The target is a DUF2190 family protein from Allisonella.

Target sequence: MAEFRQAGGKIDITATKAIAYHEVVVIGNIIAVASHSASIGEKTSAYTEGVYEIKKGNEEITQGAKVYLTTDGAITATAEGNTYAGIAWRNATANDVVADVKINA

Starting antibody Fv, with heavy (H:) and light (L:) chains each numbered sequentially: VH: QVQLQQSGAELVRAGSSVKMSCKASGYFFTIREINWVKQRPGQGLEWIGYIVLMDGDTSYNEKFKGKTTLTVDRSSSTAYMQLRSLTSEDAAVYFCARLYMLLGSVSLLGFDSWGQGTTLTVSS VL: DIQMTQTTSSLSASLGDRVTISCRASQDGDPYLNWYQQKPDGTVKLLIYYSSNLASGVPSRFSGSGSGTDYSLTISNLEHEDIATYFCQQFYGSTATFGGGTKLEIK

Folding the sequences together gives this model.
Amino acid sequence: MAEFRQAGGKIDITATKAIAYHEVVVIGNIIAVASHSASIGEKTSAYTEGVYEIKKGNEEITQGAKVYLTTDGAITATAEGNTYAGIAWRNATANDVVADVKINA
Amino acid sequence: QVQLQQSGAELVRAGSSVKMSCKASGYFFTIREINWVKQRPGQGLEWIGYIVLMDGDTSYNEKFKGKTTLTVDRSSSTAYMQLRSLTSEDAAVYFCARLYMLLGSVSLLGFDSWGQGTTLTVSS
Amino acid sequence: DIQMTQTTSSLSASLGDRVTISCRASQDGDPYLNWYQQKPDGTVKLLIYYSSNLASGVPSRFSGSGSGTDYSLTISNLEHEDIATYFCQQFYGSTATFGGGTKLEIK
């Protein structure tokens, strides 16, 4: 039998390295956006839902595509070697330097 | 483009409360949080706190926690700030502002859209 | 909490001048140091974010520099529209802190 614990829009984390205000953090297979900064060993929470504007290279991205976060913190449609970020919320042309992403969708 | 329209000037008696508004217009999904800032006459800017429009989460400057309540009406894209137990120290112009966020390996953050300000006068 | 100090509260300069406004943080904050312009009519606009990046629509005669605890805003080729008060601002934790402001007047 499952018991409801919380809505899941935020996840509690303990910093294993310094985390800056609104830094994108990777938690296993999900990404999250820190709610406030934390030093090593301190707790913070991180947002696991929502549509965010994230840096993108010169790649064209179609609305609804699965997108991934590179180690440099940029959005790509390439899954290999990258972390699942979510779903592209709007078309982004090759010349756009940002993508709108519904994270973890 | 984002525009923030604030409610009009208020003249309120000491000891009472006031509630002012900040209505967001433009592309709704581009406004995640509304920040509030106080400016007393001839003084600098003082950050009060923010509210997240989509879920109502708040963060306050400790100085304002007993004084201020931030709320939101999501259906009208309107944020509200209530000030209670008014004194002459609360007489100021109050601004709302959007936090612009661009995420990446280093996130870019700034208050890029400001309301016109609401002037509060407190009478004895 | 972090404190932001602008030691010069007011400044007078001539049209065409180059002026520099300083801002010092009491400690390193998060990496986000911003500059704002408040016109005499009270309107506020973002000029610089992340120490040196121009905000949209800001003339290139504005520039920002600095790191750690010491930052500056430079206005080259001063114009009449630059009459304003200039504030630095930094984030720390989940809070924002403004400097006291530097009022710029043109002779």
């Amino acid at each position: 039998m499952a018991e409801f614990r919380q809505a899941g829009g935020k996840i509690d984390i303990t910093a294993t390295k310094a985390i800056a205000y609104h830094e994108v953090v990777v938690i296993g297979n999900i990404i999250a956006v820190a709610s406030h900064s934390a030093s090593i060993g301190e707790k913070t929470s991180a947002y696991t839902e929502g549509v965010y504007e994230i840096k993108k290279g010169n790649e064209e991205i179609t609305q609804g595509a699965k997108v991934y976060l590179t180690t440099d913190g940029a959005i790509t449609a390439t899954a290999e070697g990258n972390t699942y970020a979510g779903i592209a919320w709007r078309n982004a042309t090759a010349n756009d330097v940002v993508a709108d992403v519904k994270i973890n969708a | 483009q984002v525009q923030l329209q604030q409610s009009g000037a208020e003249l309120v008696r000491a000891g009472s409360s006031v509630k002012m508004s900040c209505k967001a217009s433009g592309y709704f999904f581009t406004i995640r949080e509304i920040n509030w800032v106080k400016q007393r006459p001839g003084q600098g800017l003082e950050w009060i706190g923010y509210i997240v429009l989509m879920d109502g989460d708040t963060s306050y400057n400790e100085k304002f926690k007993g004084k201020t309540t931030l709320t939101v009406d999501r259906s009208s894209s309107t944020a509200y700030m209530q000030l209670r137990s008014l004194t002459s120290e609360d007489a100021a112009v109050y601004f709302c502002a959007r936090l612009y966020m661009l995420l990446g390996s280093v996130s870019l953050l700034g208050f890029d859209s400001w309301g016109q300000g609401t002037t509060l006068t407190v009478s004895s | 909490d972090i404190q932001m100090t602008q030691t010069t509260s007011s400044l007078s300069a001539s049209l065409g001048d180059r002026v520099t406004i300083s801002c010092r943080a009491s400690q390193d904050g998060d990496p986000y140091l911003n500059w704002y312009q408040q016109k005499p009519d009270g309107t506020v606009k973002l000029l610089i974010y992340y120490s040196s990046n121009l905000a949209s629509g800001v003339p290139s005669r504005f520039s920002g520099s600095g790191s750690g605890t010491d930052y500056s805003l430079t206005i080259s080729n001063l114009e009449h529209e630059d009459i304003a008060t200039y504030f630095c601002q930094q984030f720390y934790g989940s809070t924002a802190t403004f400097g006291g402001g530097t009022k710029l007047e043109i002779k």

All structures and effects described here are computed, and none has been measured experimentally.

## Variant 1

H:Y100H + L:F91N is strongly disfavored by the calculation, which finds no reliable binding pose. In the starting design, H:Tyr100 of CDR-H3 hydrogen-bonds to and packs against target Glu53, while L:Phe91 of CDR-L3 rests on target Tyr21. Both replacements are smaller and may leave these surfaces uncovered, but their effects cannot be separated. The starting design remains the reference.

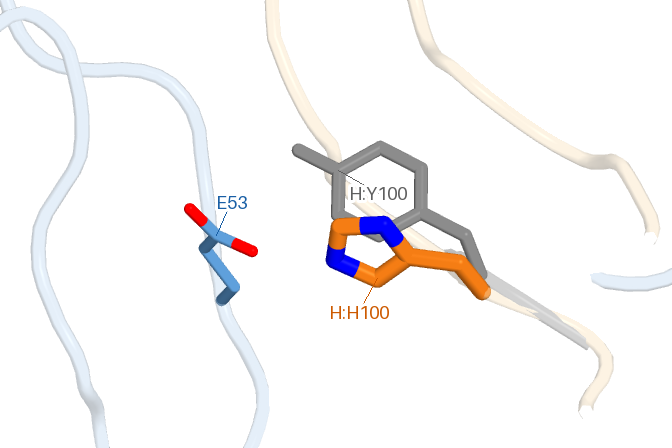
H:Y100H beside target Glu53, with the old side chain in gray, the new one in orange and the target in blue. Here and below, any dashes link polar atoms that lie close in one sampled model; the text follows the consensus of the predictions, so the two can differ.

## Variant 2

With H:L99Y + L:G93A, predicted affinity falls sharply and the pose becomes uncertain. In the reference, H:Leu99 of CDR-H3 grazes target Tyr21 and His22, and the backbone of L:Gly93 hydrogen-bonds to target Ser37. Tyrosine may be too bulky, or alanine may restrict a backbone shape that glycine allows. Neither is kept.

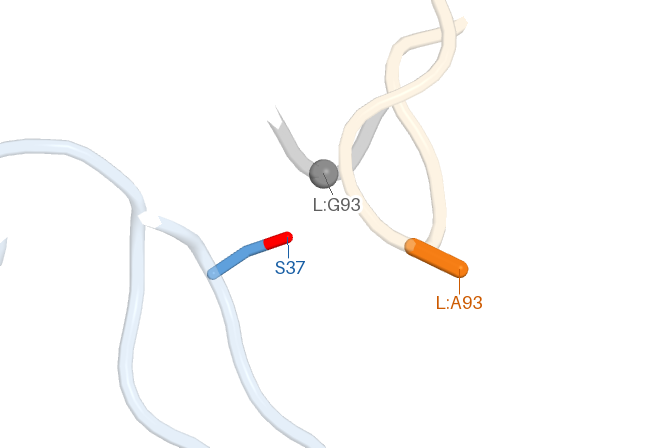
L:G93A beside target Ser37.

## Variant 3

H:L102I + H:S105R, both in CDR-H3, is predicted to improve binding. H:Leu102 packs on target Glu53, Ile54, Lys55 and Val98, whereas isoleucine retains only Val98. H:Ser105 hydrogen-bonds to the backbone of target Asp72; arginine also bonds to that backbone and adds packing and a salt bridge with the same residue. H:Leu108 gains contact with target Lys55. The new charge pair plausibly drives the gain, though it is not tested alone. This variant becomes the reference.

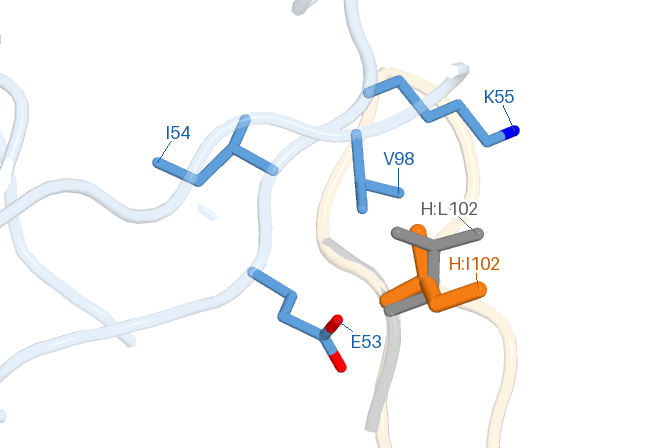
H:L102I with target Glu53, Ile54, Lys55 and Val98.

## Variant 4

H:F28E + H:T30F leaves predicted affinity essentially unchanged. Position 28 of CDR-H1 has no steady target contact with either residue. H:Phe30, unlike the threonine, packs on target Glu53 and Asp100, but these acidic partners may offer an aromatic ring little. H:Asp55 gains a salt bridge to target Lys10, while H:Leu108 leaves target Lys55. The reference stands.

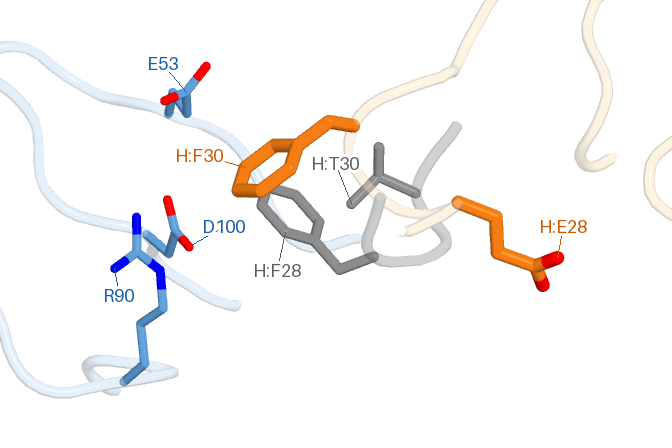
H:T30F and H:F28E with target Glu53, Arg90 and Asp100.

## Variant 5

The calculation favors H:F29L + H:I31F in CDR-H1. H:Leu29 packs against target Val51, which the phenylalanine only brushes. H:Ile31 has no steady contact, but H:Phe31 settles against target His22, Tyr47 and Tyr52, an aromatic patch that should suit a ring.

In CDR-H2, H:Tyr50 gains packing on target Tyr21, H:Met54 on target Tyr47, and H:Asp55 pairs with target Lys10. These gains apparently outweigh the loss of the H:Leu108 contact and of the hydrogen bond from L:Tyr32 to the target Tyr21 backbone. Both mutations enter the reference.

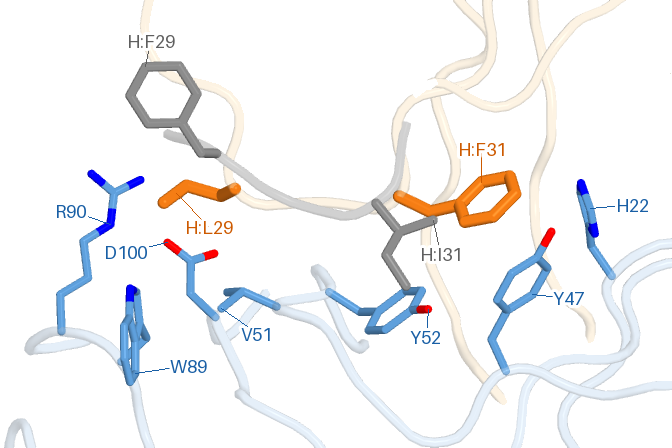
H:I31F and H:F29L with target His22, Tyr47, Val51 and Tyr52 among the surrounding residues.

## Variant 6

H:M54F + L:Y32N is predicted to be harmful. H:Met54 packs on target Tyr47, whereas the stiffer phenylalanine only skims target Glu49. L:Asn32 in CDR-L1 gives up the tyrosine's light contact with target Ala20 and Tyr21. H:Tyr50 also loses target Tyr21 and H:Asp55 loses target Tyr47, suggesting that CDR-H2 as a whole sits less snugly. The pair is dropped.

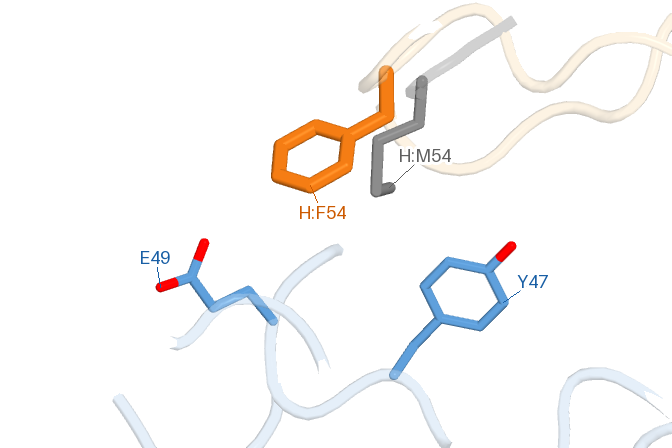
H:M54F with target Tyr47 and Glu49.

## Variant 7

H:M54F + L:S94E is predicted to be harmless but no better. H:Phe54 again packs poorly, only grazing target Tyr47. In CDR-L3, L:Glu94 keeps the serine's packing on target Tyr21 and His36 and its hydrogen bond to His36, and reaches further to bond with the side chain and backbone of target Ser37. H:Thr30 gains a hydrogen bond to the target Val51 backbone. Gains and losses may cancel, and the reference is retained.

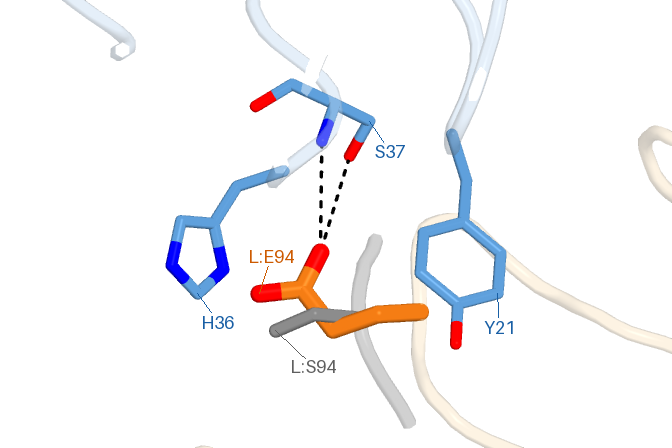
L:S94E with target Tyr21, His36 and Ser37.

## Variant 8

H:Y27S + H:L109A is predicted to impair binding severely, and no dependable complex emerges. H:Tyr27 in CDR-H1 has only marginal contact with target Arg90, but H:Leu109 in CDR-H3 packs on target Tyr21 and His22. Alanine is probably too short to cover those rings, although removing the tyrosine could also disturb its own loop. Both are discarded.

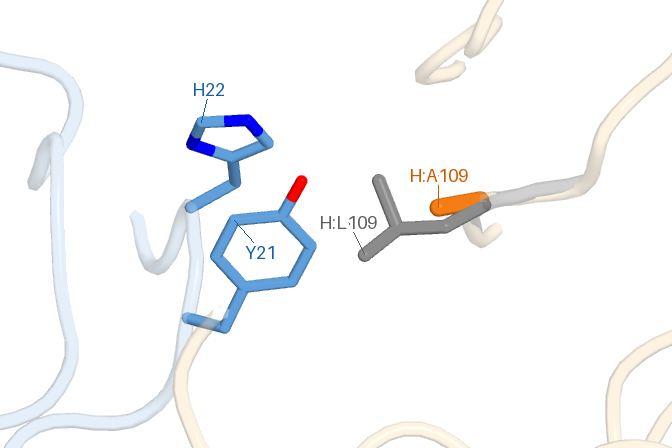
H:L109A with target Tyr21 and His22.

## Variant 9

Predicted affinity falls steeply with H:D57G + H:I102L, and the binder's placement is unresolved. In the reference, H:Asp57 of CDR-H2 forms a salt bridge with target Lys10 and a hydrogen bond with target His36, neither of which a glycine can replace. H:Ile102 packs on target Val98. Since leucine at 102 is accommodated in the starting design, the lost carboxylate is the likelier cause. The reference is unchanged.

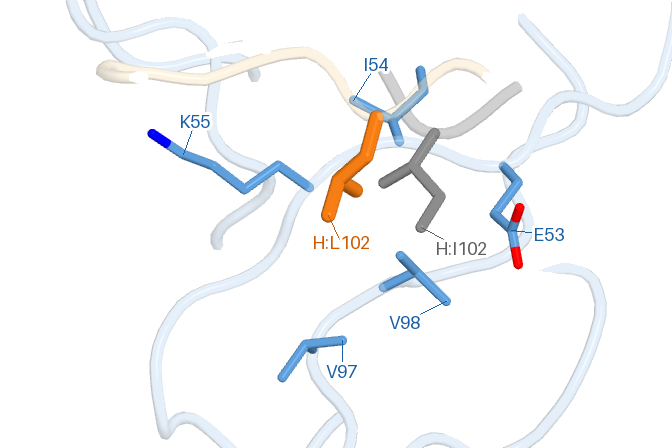
H:I102L with target Glu53, Ile54, Lys55, Val97 and Val98.

## Variant 10

L:F91W + L:S94A is disfavored by the calculation. L:Trp91 packs on target Tyr21 as the phenylalanine does, with no new partner for its larger ring. L:Ala94 still touches target His36 but loses the serine's hydrogen bond to it and the packing on Tyr21. L:Tyr32 and L:Gly93 gain contacts, while H:Tyr50, H:Met54 and H:Asp55 lose interactions with target Tyr21 or Tyr47. The missing hydroxyl and looser CDR-H2 may both contribute. Neither mutation is kept.

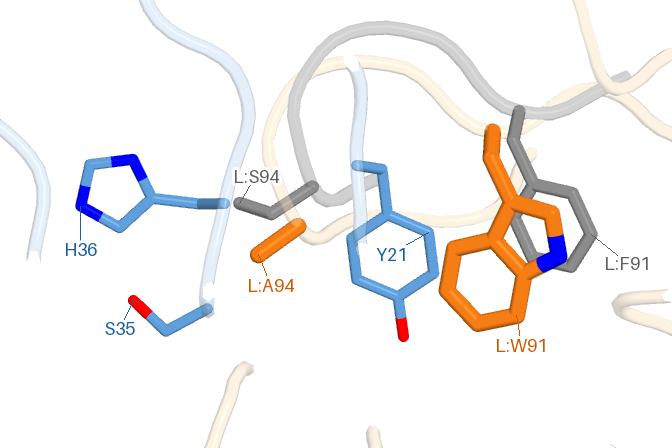
L:S94A and L:F91W with target Tyr21, Ser35 and His36.

## Variant 11

H:Y27F + H:T30I is predicted to be very harmful. H:Tyr27 and H:Thr30 only skirt target Arg90 and Val51, respectively, and their replacements make no steady contact. Such small local changes do not explain the size of the effect. It may be indirect: H:Asp55 loses target Tyr47 and H:Asp57 loses target His36, although L:Tyr32 and L:Gly93 gain contacts. The reference stays.

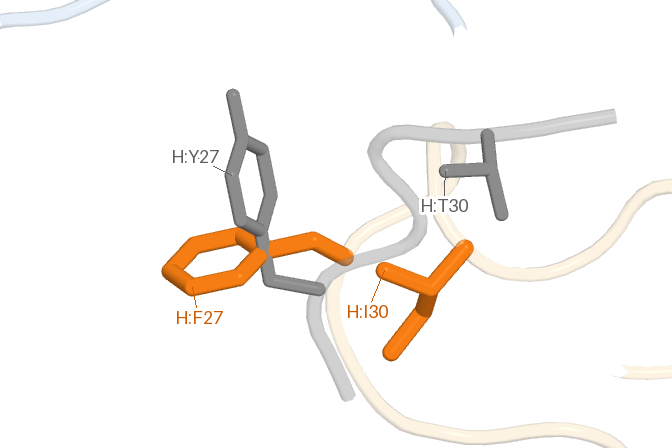
H:T30I and H:Y27F, with no target residue near enough to draw.

## Variant 12

H:F31Y + L:S94E makes no appreciable difference to predicted binding. H:Tyr31 loses the phenylalanine's packing on target His22, Tyr47 and Tyr52, perhaps because the hydroxyl does not fit there. L:Glu94 again adds hydrogen bonds to target Ser37, which may offset that loss. The pair is not adopted.

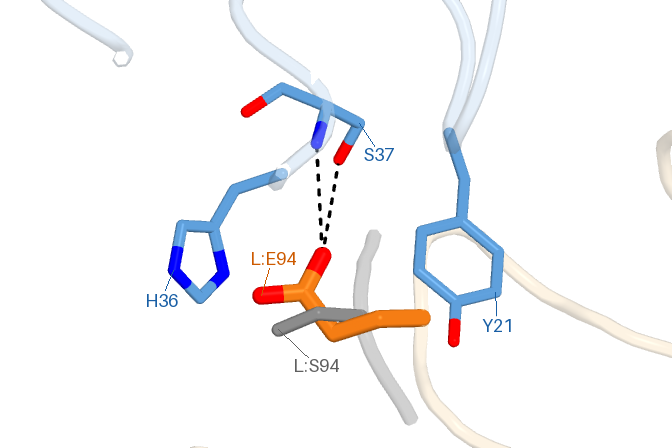
L:S94E beside target Tyr21, His36 and Ser37.

## Variant 13

The calculation strongly disfavors H:E33L + H:Y100D and cannot place the binder with confidence. H:Glu33 in CDR-H1 hydrogen-bonds to target Tyr21 and His22, which a leucine side chain cannot do. Aspartate at H:100 replaces the tyrosine's hydrogen bond and packing with a negative charge that would be expected to repel target Glu53. Either could be responsible, and neither is carried forward.

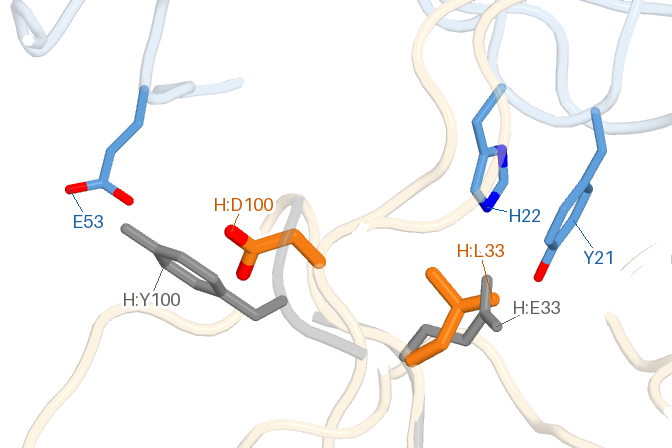
H:E33L and H:Y100D with target Tyr21, His22 and Glu53.

## Variant 14

Predicted affinity rises with L:D30S + L:S94E. L:Asp30 in CDR-L1 only brushes target Ala20, so little is sacrificed when serine makes no steady contact. L:Glu94 again extends the serine's contacts to target Ser37, and H:Thr30 bonds to the target Val51 backbone. The glutamate's benefit may show here because, unlike in variants 7 and 12, no packing contact is given up, though L:D30S may also contribute. This is the new reference.

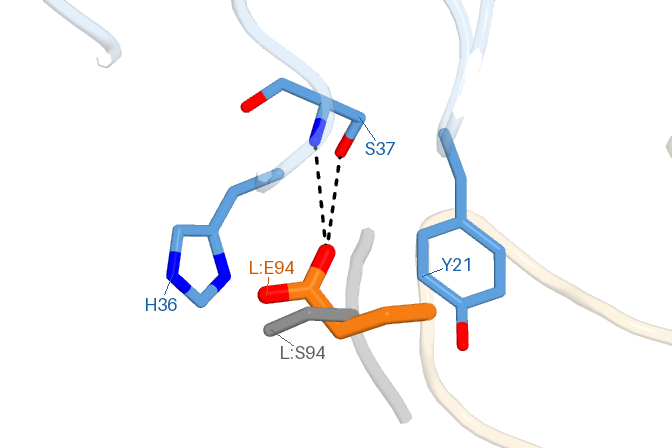
L:S94E next to target Tyr21, His36 and Ser37.

## Variant 15

H:Y100R is predicted to be helpful. Arginine replaces the tyrosine's hydrogen bond and packing on target Glu53 with a salt bridge, and neighboring H:Met101 gains packing on target Val33. As the only mutation, it accounts for the gain, most likely through charge complementarity. That reading also fits the strongly disfavored variants carrying aspartate or the shorter, mostly neutral histidine here. The mutation is kept.

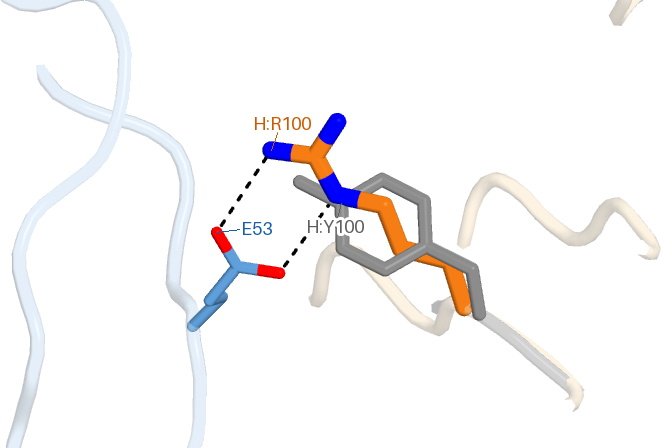
H:Y100R with target Glu53.

## Final design

Variant 15 is the best design overall, with a confidently modelled interface and much higher predicted affinity than the start. It carries H:F29L + H:I31F + H:Y100R + H:L102I + H:S105R + L:D30S + L:S94E.

Final sequence: VH: QVQLQQSGAELVRAGSSVKMSCKASGYFLTFREINWVKQRPGQGLEWIGYIVLMDGDTSYNEKFKGKTTLTVDRSSSTAYMQLRSLTSEDAAVYFCARLRMILGRVSLLGFDSWGQGTTLTVSS VL: DIQMTQTTSSLSASLGDRVTISCRASQDGSPYLNWYQQKPDGTVKLLIYYSSNLASGVPSRFSGSGSGTDYSLTISNLEHEDIATYFCQQFYGETATFGGGTKLEIK

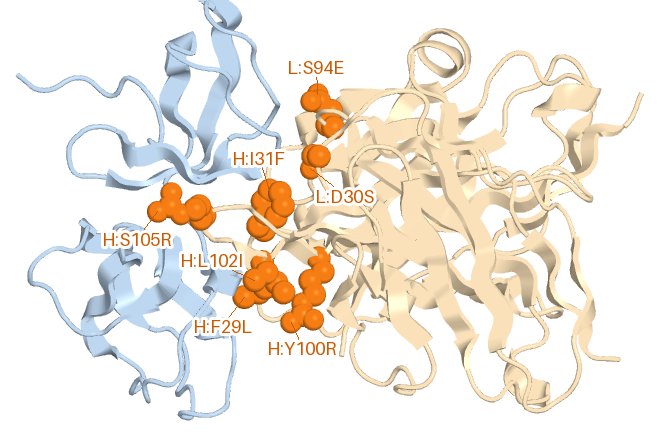
The final complex, with the target in pale blue, the binder in pale orange and side chains that differ from the start as orange spheres.

## What the target wants from a binder

The predictions favor hydrophobic cover for the target's aromatic surface. H:Phe31 and H:Met101 lie against target His22 and Tyr52, while H:Tyr50, H:Leu99, H:Leu109 and L:Phe91 surround target Tyr21. Aliphatic side chains suit H:29 at target Val51 and H:102 at target Val98. H:Leu103, never varied, packs on target Val24, Val33, Tyr52 and Ile54 and forms backbone hydrogen bonds with target Glu53 and Lys55.

Around this core, the predictions favor complementary charges and hydrogen bonds: arginines at H:100 and H:105 for target Glu53 and Asp72, aspartates at H:55 and H:57 for target Lys10, and glutamates at H:33 for target Tyr21 and His22 and at L:94 for target His36 and Ser37.

They argue against shrinking the side chains on target Tyr21, removing the carboxylates at H:33 or H:57, and placing an acid opposite target Glu53. Extra bulk at H:54, H:99 or L:91, or a hydroxyl on H:Phe31, shows no predicted benefit, and even the peripheral H:Tyr27 and H:Thr30 warrant care. These cautions all come from paired mutations, so the contribution of each position remains an inference.